# A Helical Minibinder on the Surface of a Ferredoxin Domain

A valine set between a glycine and a cysteine was the most distinctive residue of this site, a branched hydrocarbon in a loop rich in both of those small residues. It belonged to the target, a 2Fe-2S ferredoxin-type domain-containing protein.

Target sequence: MSIYRLRFRLNGADQDLRVPAERLLSDLLRDDLGLTGTKIGCGVGVCGACTVLVDDVPVTSCLLLAAQAEGRSIRTIEGIADGDRLTALQRAFITEGGFQCGICTPGQIVSATALLERSAHPAEGEIRDWMKGNLCRCTGYYGILRAVRAAAEASA

Starting minibinder, 94 residues: DSEERIQLYYYFRKIVQYHLLEKLGILSDEETNRKVNKIYDGKLKDVVKEWVKNALESVAKRIEKVRENFKKNGMSRDEMIEAMFVNVDRIFDQ

Modelled complex:
């Protein structure tokens, strides 16, 4: 078992760890660092429950090796910034009925954060297509759409 | 370089995803090899090949759980395939 020295930035703080070569990022975050807001659903990169931002890009952390984070900046749900838009997104998910499932919602919020950072006022089709990467039977499609749109308007 | 690292993530995820689709019976072995070899023809770094090897070992351990989750959650095969592609496409906004 090879051990790698892993240096990366996590939610704004520098990390310097030793990890096995096969350690998955989701397991590093949850089990080694105690950041359990990153959920694991399918475990094979399908459902998006494990979504984190790696250099601002949404990535399914259950199919990313911890070693792949070397030199990168990672944001998890715990570290999504307190900017008005990001705070509004969390509130909007609660208010608009988007917060129905503790497994699915953190990944949805992280993915929606990435969308809103890229597109200030996404059209409904854009939101729908983007959020297809976050499967959930618990949360209604329209609740997610309303939450994302409400968050986009709150920071304008 | 930040752009190179994002490209390495994208290629890594595409290769792993093609192998997942093969293991799920969605792609044939021939189609999977063709798609993967096209990516490797671009002089992919050795570290990415090591990453792919390690990730595929994890997939092999999880394949039965994936099939169970398919049935348990009532998700359609098309929805799962679409989600897999979106999760890769979001890496580069392609």
């Amino acid at each position: 078992m090879s051990i790698y020295r892993l240096r990366f930035r996590l939610n704004g703080a520098d990390q310097d760890l030793r990890v096995p070569a096969e350690r998955l990022l989701s397991d590093l975050l949850r089990d080694d660092l105690g950041l359990t807001g990153t959920k694991i659903g399918c475990g094979v990169g399908v459902c998006g429950a494990c979504t984190v931002l790696v250099d601002d890009v949404p990535v399914t952390s259950c199919l990313l090796l911890a070693a792949q984070a070397e030199g990168r900046s990672i944001r998890t749900i715990e570290g999504i910034a307190d900017g008005d838009r990001l705070t509004a997104l969390q509130r909007a998910f609660i208010t608009e009925g988007g917060f129905q499932c503790g497994i699915c919602t953190p990944g949805q919020i992280v993915s929606a954060t990435a969308l809103l950072e890229r597109s200030a006022h996404p059209a409904e089709g854009e939101i729908r297509d983007w959020m297809k990467g976050n499967l959930c039977r618990c949360t209604g499609y329209y609740g997610i759409l309303r939450a994302v749109r409400a968050a986009a308007e709150a920071s304008a | 370089d930040s752009e190179e690292r994002i490209q390495l993530y994208y290629y890594f995820r595409k290769i792993v995803q093609y192998h997942l689709l093969e293991k799920l019976g969605i792609l044939s072995d021939e189609e999977t090899n063709r798609k993967v070899n096209k990516i490797y023809d671009g002089k992919l770094k050795d570290v990415v090949k090591e990453w792919v090897k390690n990730a595929l070992e994890s997939v092999a351990k999880r394949i039965e759980k994936v099939r169970e989750n398919f049935k348990k959650n009532g998700m359609s095969r098309d929805e799962m395939i679409e989600a897999m592609f979106v999760n890769v496409d979001r890496i580069f906004d392609q």

All structures and binding outcomes here were predicted by computer, and none was measured.

That valine was the target's V46. At the start, binder helix 4 lay against it and against target K132 and G133. Helix 1 covered target L63, L64 and Q68, while helix 3 reached from target L65 to G43 and V44.

## Helices 3 and 4 and the loop between them

The first candidate carried W51->S in helix 3, and when it came to this mutation, predicted binding got worse. The tryptophan had rested on target L65 and Q68, whereas serine only grazed A21, E22 and L65. Binder V59 picked up target V44, but that apparently could not make up for a broad aromatic surface.

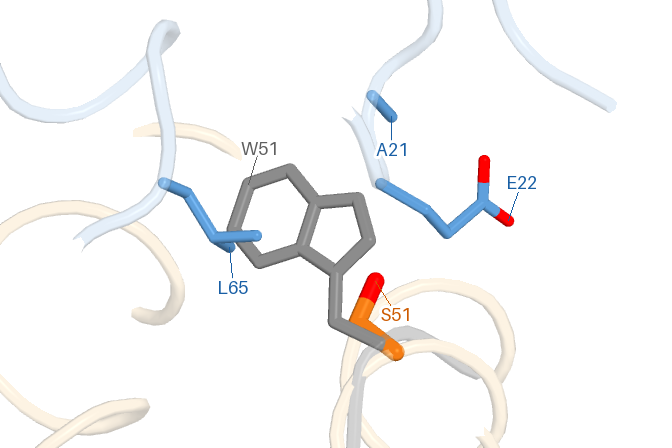
W51->S near target A21, E22 and L65, with the old binder overlaid on the new pose, the old side chain gray, the new one orange and target residues blue. Dashes in these pictures mark polar contacts in a single prediction; the text goes by what most predictions agree on, which may be fewer bonds.

If M75->D were made, in the loop before helix 4, binding would probably be untouched: that was the prediction for the second candidate. Methionine had leaned on target L135, while aspartate only brushed L135 and R137. Binder R13 added hydrogen bonds to the backbone of target T60 and L63. The methionine's contact seemed dispensable, but the starting design was kept.

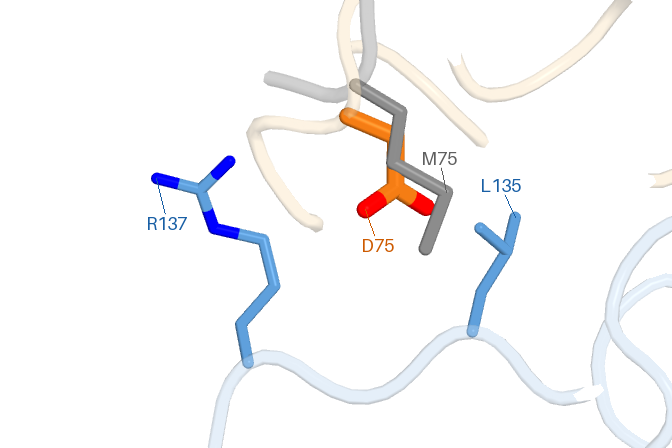
M75->D beside target L135 and R137.

Relative to the best design so far, the candidate with E82->K and R90->N in helix 4 was predicted to bind worse. Reversing the charge at 82 removed a salt bridge with target K132. The short asparagine kept none of the arginine's contacts, which had included hydrogen bonds to target S111, N134 and the W130 backbone. The binder also shifted on the target, and either mutation could have been responsible.

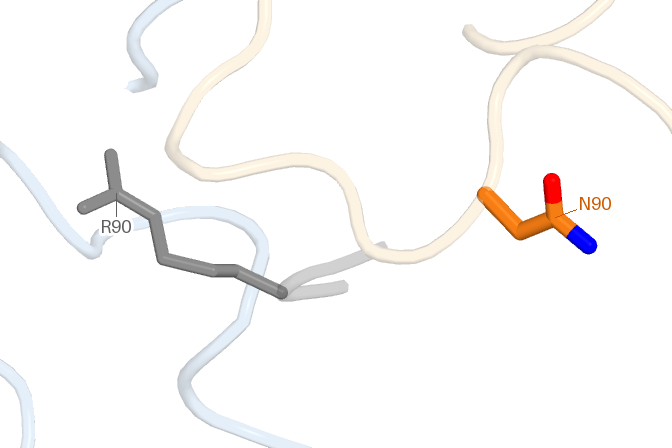
R90->N, with the old binder overlaid on the new pose and no target residue near enough to draw.

In the presence of V52->F in helix 3, with E79->K and M84->H in helix 4, modelled binding appeared enhanced. Phenylalanine reached target L65, where the smaller valine had made no lasting contact. Histidine kept methionine's contact with target V46 and hydrogen-bonded to the backbone of V44 and G45, while position 79 stayed at the fringe. This candidate alone could not divide the credit, and all three mutations were carried forward.

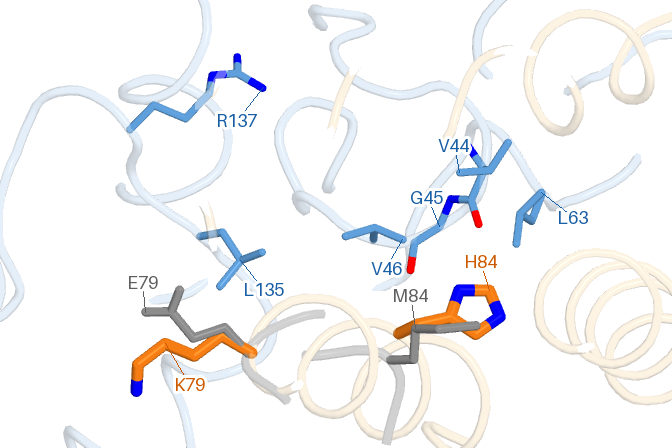
M84->H and E79->K with target V44, G45, V46, L63, L135 and R137.

The complex between the target and the R90->K candidate was predicted to be about as tight as that of the best design so far. In this background arginine had touched target P58 and hydrogen-bonded to the W130 backbone, while lysine found no stable partner. Those contacts may have mattered little, or new helix 1 packing on target V54, V57 and R72 may have compensated. Arginine stayed.

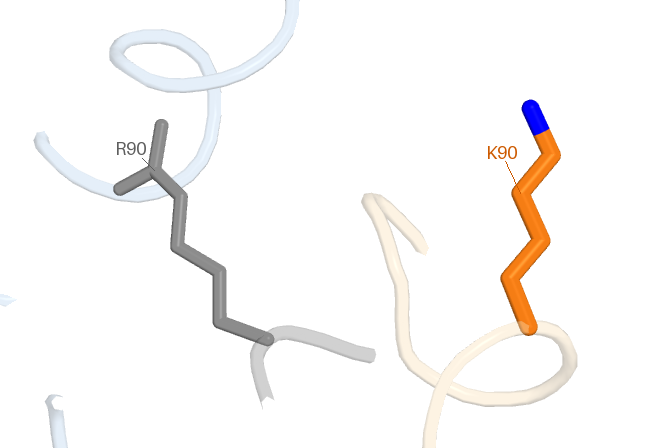
R90->K, with the old binder overlaid on the new pose and no target residue within drawing range.

For N54->V, V59->I and R62->A, all in helix 3, the model expected binding to fall sharply. Binder N54 had touched target E22, V59 had skimmed V44 and L63, and R62 had hydrogen-bonded to the G43 backbone, which an alanine side chain cannot do. The candidate could not be placed reliably on the target, so its new contacts were unknown.

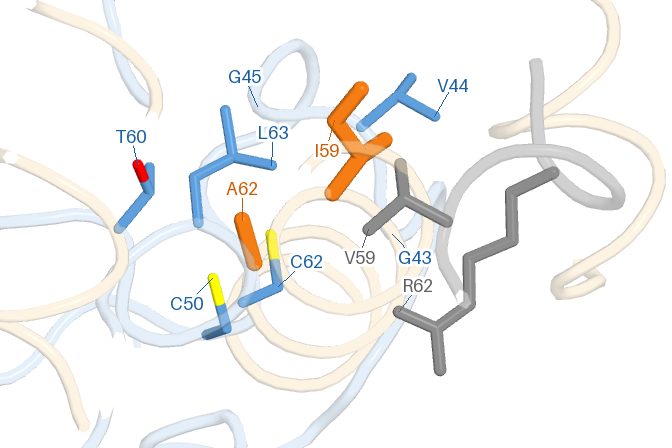
R62->A and V59->I, with the candidate overlaid on the earlier pose near target G43, V44, G45 and L63.

## Around the target's strands and leucines

Now, when it came to F92->Y in helix 4, predicted binding got far worse. Phenylalanine had nestled among target V54, V57, V59 and R72, but tyrosine held no steady contact, and binder H84 lost its hydrogen bond to target G45. Burying a hydroxyl without a partner is costly, which may explain why this valine-rich patch did not accept the new ring.

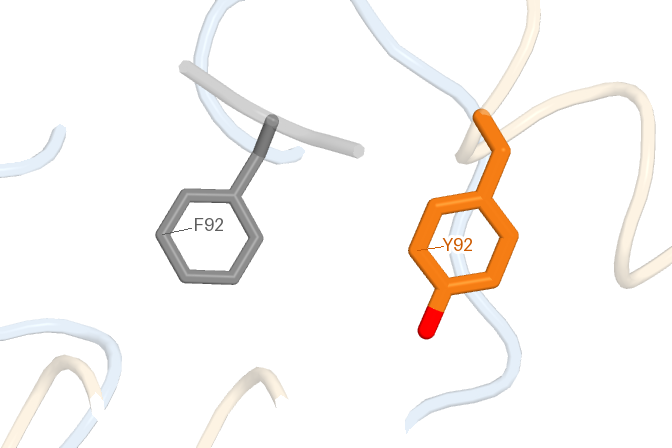
F92->Y, with the old binder overlaid on the new pose and no target residue close enough to appear.

If Y9->S were made in helix 1, the prediction ran, binding would be severely compromised. Tyrosine had lain across target L64 and Q68. Serine hydrogen-bonded to Q68 but no longer reached the leucine, and binder R62 gained a salt bridge with target D27. These polar gains seemed a poor exchange for the ring's packing.

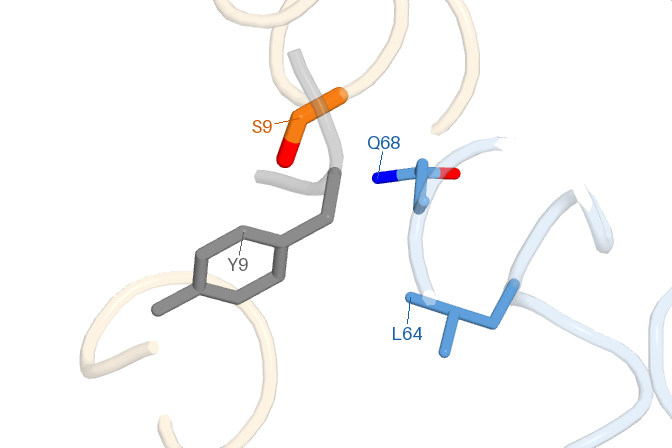
Y9->S beside target L64 and Q68.

Relative to the best design so far, V16->I in helix 1 with W51->F in helix 3 was expected to bind far worse. Isoleucine, though larger, only grazed target L63, on which valine had sat. Phenylalanine gave up the tryptophan's packing against target Y4 and A21. Binder H84 and N87 also lost backbone hydrogen bonds to target G45 and V46, respectively. Together, two conservative mutations apparently disturbed the fit well beyond their own positions.

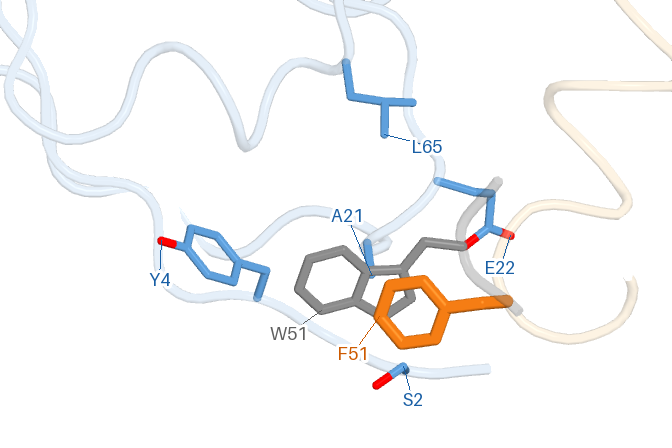
W51->F among target S2, Y4, A21, E22 and L65.

## The cysteine-rich loop and its neighbours

In the presence of R62->L, N87->H and F92->I, spread over helices 3 and 4, computed binding appeared greatly diminished. Binder N87 had bridged two target loops, its compact amide hydrogen-bonding to the backbone of G45, V46 and G133. Binder R62 had held target G43, and F92 had covered the valine-rich patch. No trustworthy arrangement emerged for the candidate, and the three effects could not be separated.

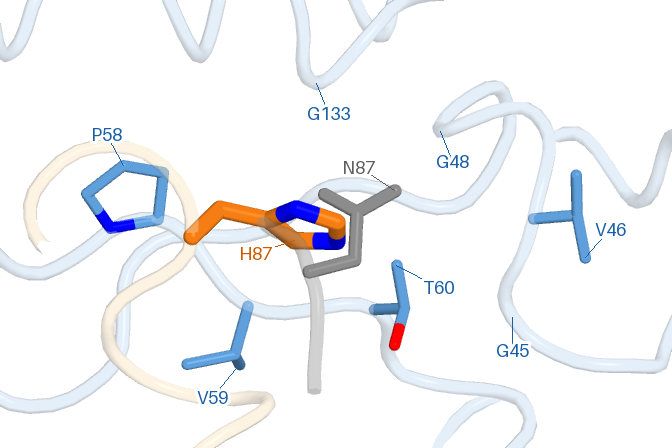
N87->H with target G45, V46, G48, P58, V59, T60 and G133.

The complex between the target and the candidate with R62->T, V86->F and R90->M was predicted to be much looser than that of the best design so far. The original residues had met target G43, G133 and W130, respectively, and again no dependable placement was found. Threonine may have been too short, or phenylalanine too bulky. Each candidate lacking R62 had fared this way, which implicated the arginine without isolating it.

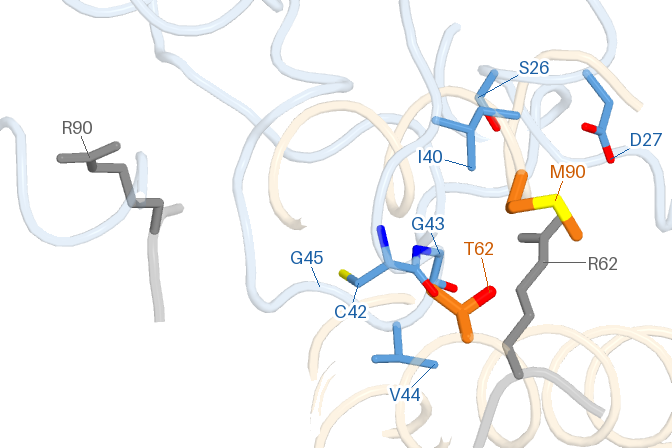
R90->M and R62->T, with the candidate overlaid on the earlier pose near target D27, C42, G43 and V44.

For N73->D in helix 3, the model expected binding to fall steeply. Asparagine had rested against target R137, and aspartate kept that contact while adding a salt bridge. Elsewhere, binder Y9 slipped off target L64. The contacts did not readily explain so large a drop.

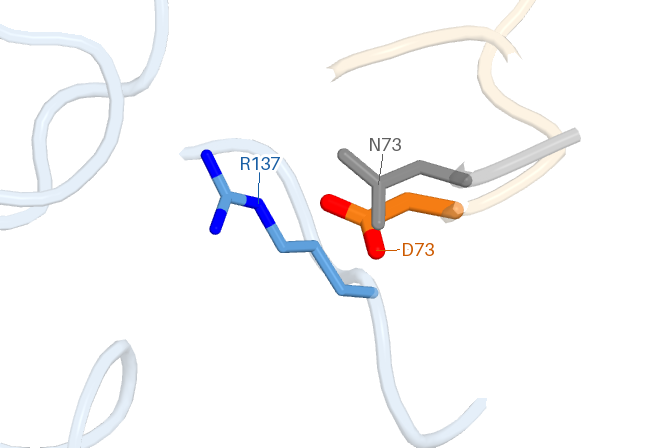
N73->D beside target R137.

When it came to H84->M, which restored the starting residue in helix 4, predicted binding got better. Methionine gave up the backbone hydrogen bonds to target V44 and G45 and simply lay against V46. Binder Y9, L20 and W51 gained contacts with target V54, V44 and A67, respectively. A flexible, nonpolar side chain probably suited this spot better, suggesting that the earlier gain had come from V52->F, E79->K or both. This became the best design so far.

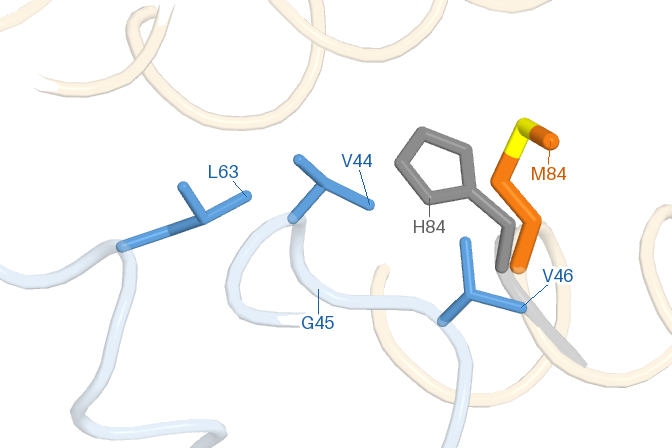
H84->M with target V44, G45, V46 and L63.

## Helix 1 and the margins of the interface

If R13->N and L20->Y in helix 1 were made along with Q94->M at the C-terminus, the model indicated, binding would be badly compromised. Arginine had hydrogen-bonded to both the side chain and backbone of target T60, and the shorter asparagine did neither. Tyrosine added target V46 to leucine's contact with V44, and methionine reached target V54, L64 and R72, where glutamine had hardly touched the target. The lost hydrogen bonds may have outweighed this extra packing, though R13 was never changed alone.

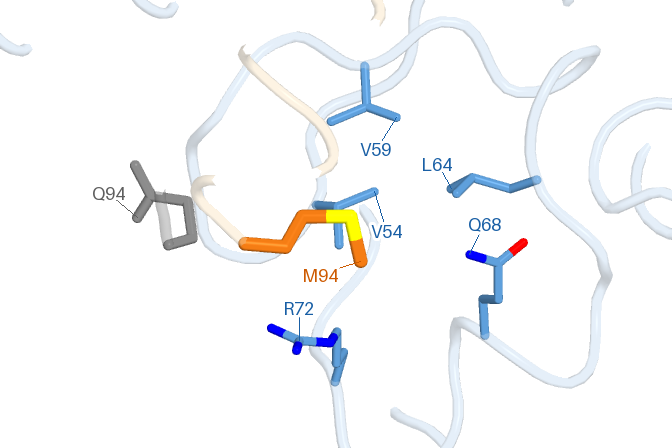
Q94->M near target V54, V59, L64, Q68 and R72, with the old binder overlaid on the new pose.

Relative to the best design so far, R5->Y in helix 1, with V86->L and N87->Q in helix 4, was predicted to bind far worse. Tyrosine removed a positive charge near target R72 and added packing on V54 and L64. However, leucine lost valine's contact with target G133, and glutamine kept the G133 hydrogen bond but lost the one to V46. Binder Y9 also took over the bond from R13 to the target's T60 backbone. The longer amide may have fitted poorly between the loops, but its share was uncertain.

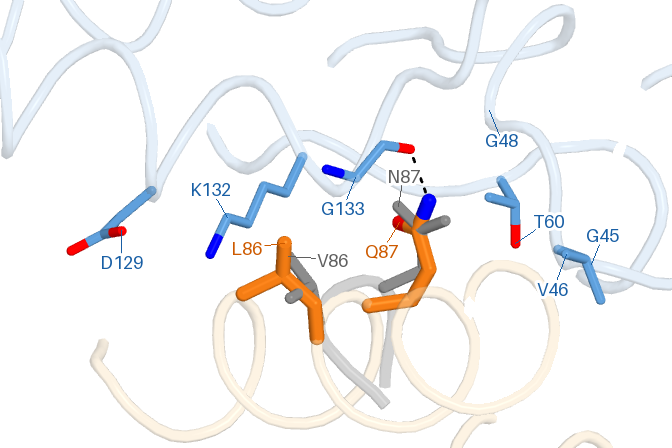
N87->Q and V86->L with target G45, V46, T60, K132 and G133.

In the presence of A60->L and N73->Q, both in helix 3, modelled binding appeared enhanced. Position 60 had no steady target contact before or after, and position 73 only brushed target R137 in both forms, so direct contacts did not explain the gain. Nearby, binder V59 met target L63, I63 met V44, and R62 formed a salt bridge with D27, perhaps because the helix settled differently. Both mutations were kept.

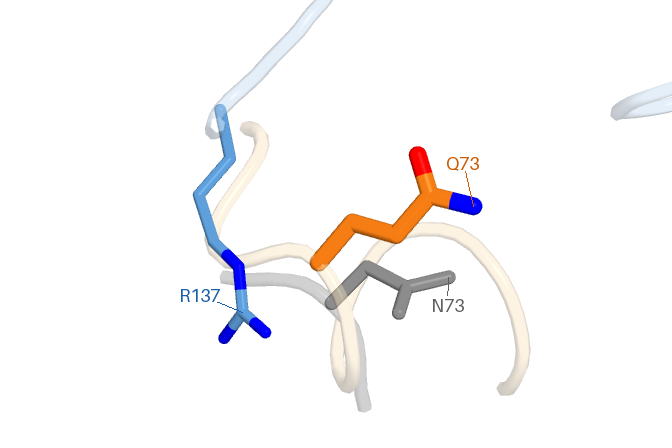
N73->Q beside target R137.

## What the target wanted from a binder

That candidate was the overall best and was predicted to bind far better than the start, with a confidently modelled interface. It carried V52->F, A60->L, N73->Q and E79->K.

Final sequence: DSEERIQLYYYFRKIVQYHLLEKLGILSDEETNRKVNKIYDGKLKDVVKEWFKNALESVLKRIEKVRENFKKQGMSRDKMIEAMFVNVDRIFDQ

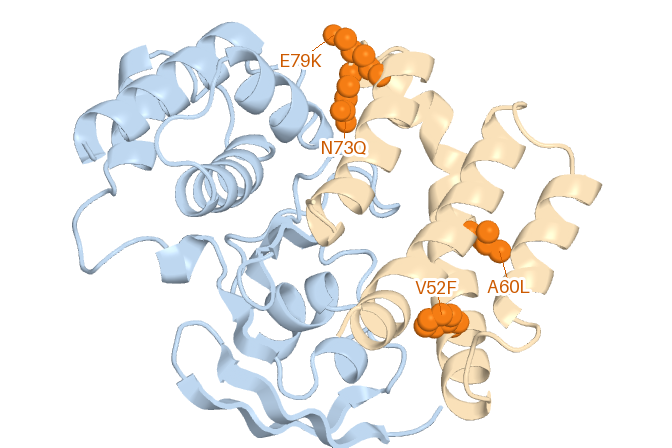
The whole final complex, with the target pale blue, the binder pale orange and side chains that differ from the start as orange spheres.

The predictions favored large aromatic side chains around the target's leucines: binder Y9 on target L64, F52 on L65, and W51 nearby on Y4, A21 and A67. Serine was costly at 51 and very costly at 9. They also favored methionine over histidine at binder position 84, against target V46, and phenylalanine over tyrosine at 92, although F92 was not among the final contacts.

Among polar residues, the favored designs kept long arginines at 13, for target T60, and at 62, for target G43 and D27, with a compact asparagine at 87 linking the backbones of target V46 and G133. That evidence came from combined mutations, as did the support for F52, L60 and Q73. The binder tolerated aspartate at 75 and lysine at 90.

The predictions argued against aspartate at 73, against assuming that similar side chains are interchangeable, and against judging a mutation by a new hydrogen bond or salt bridge alone.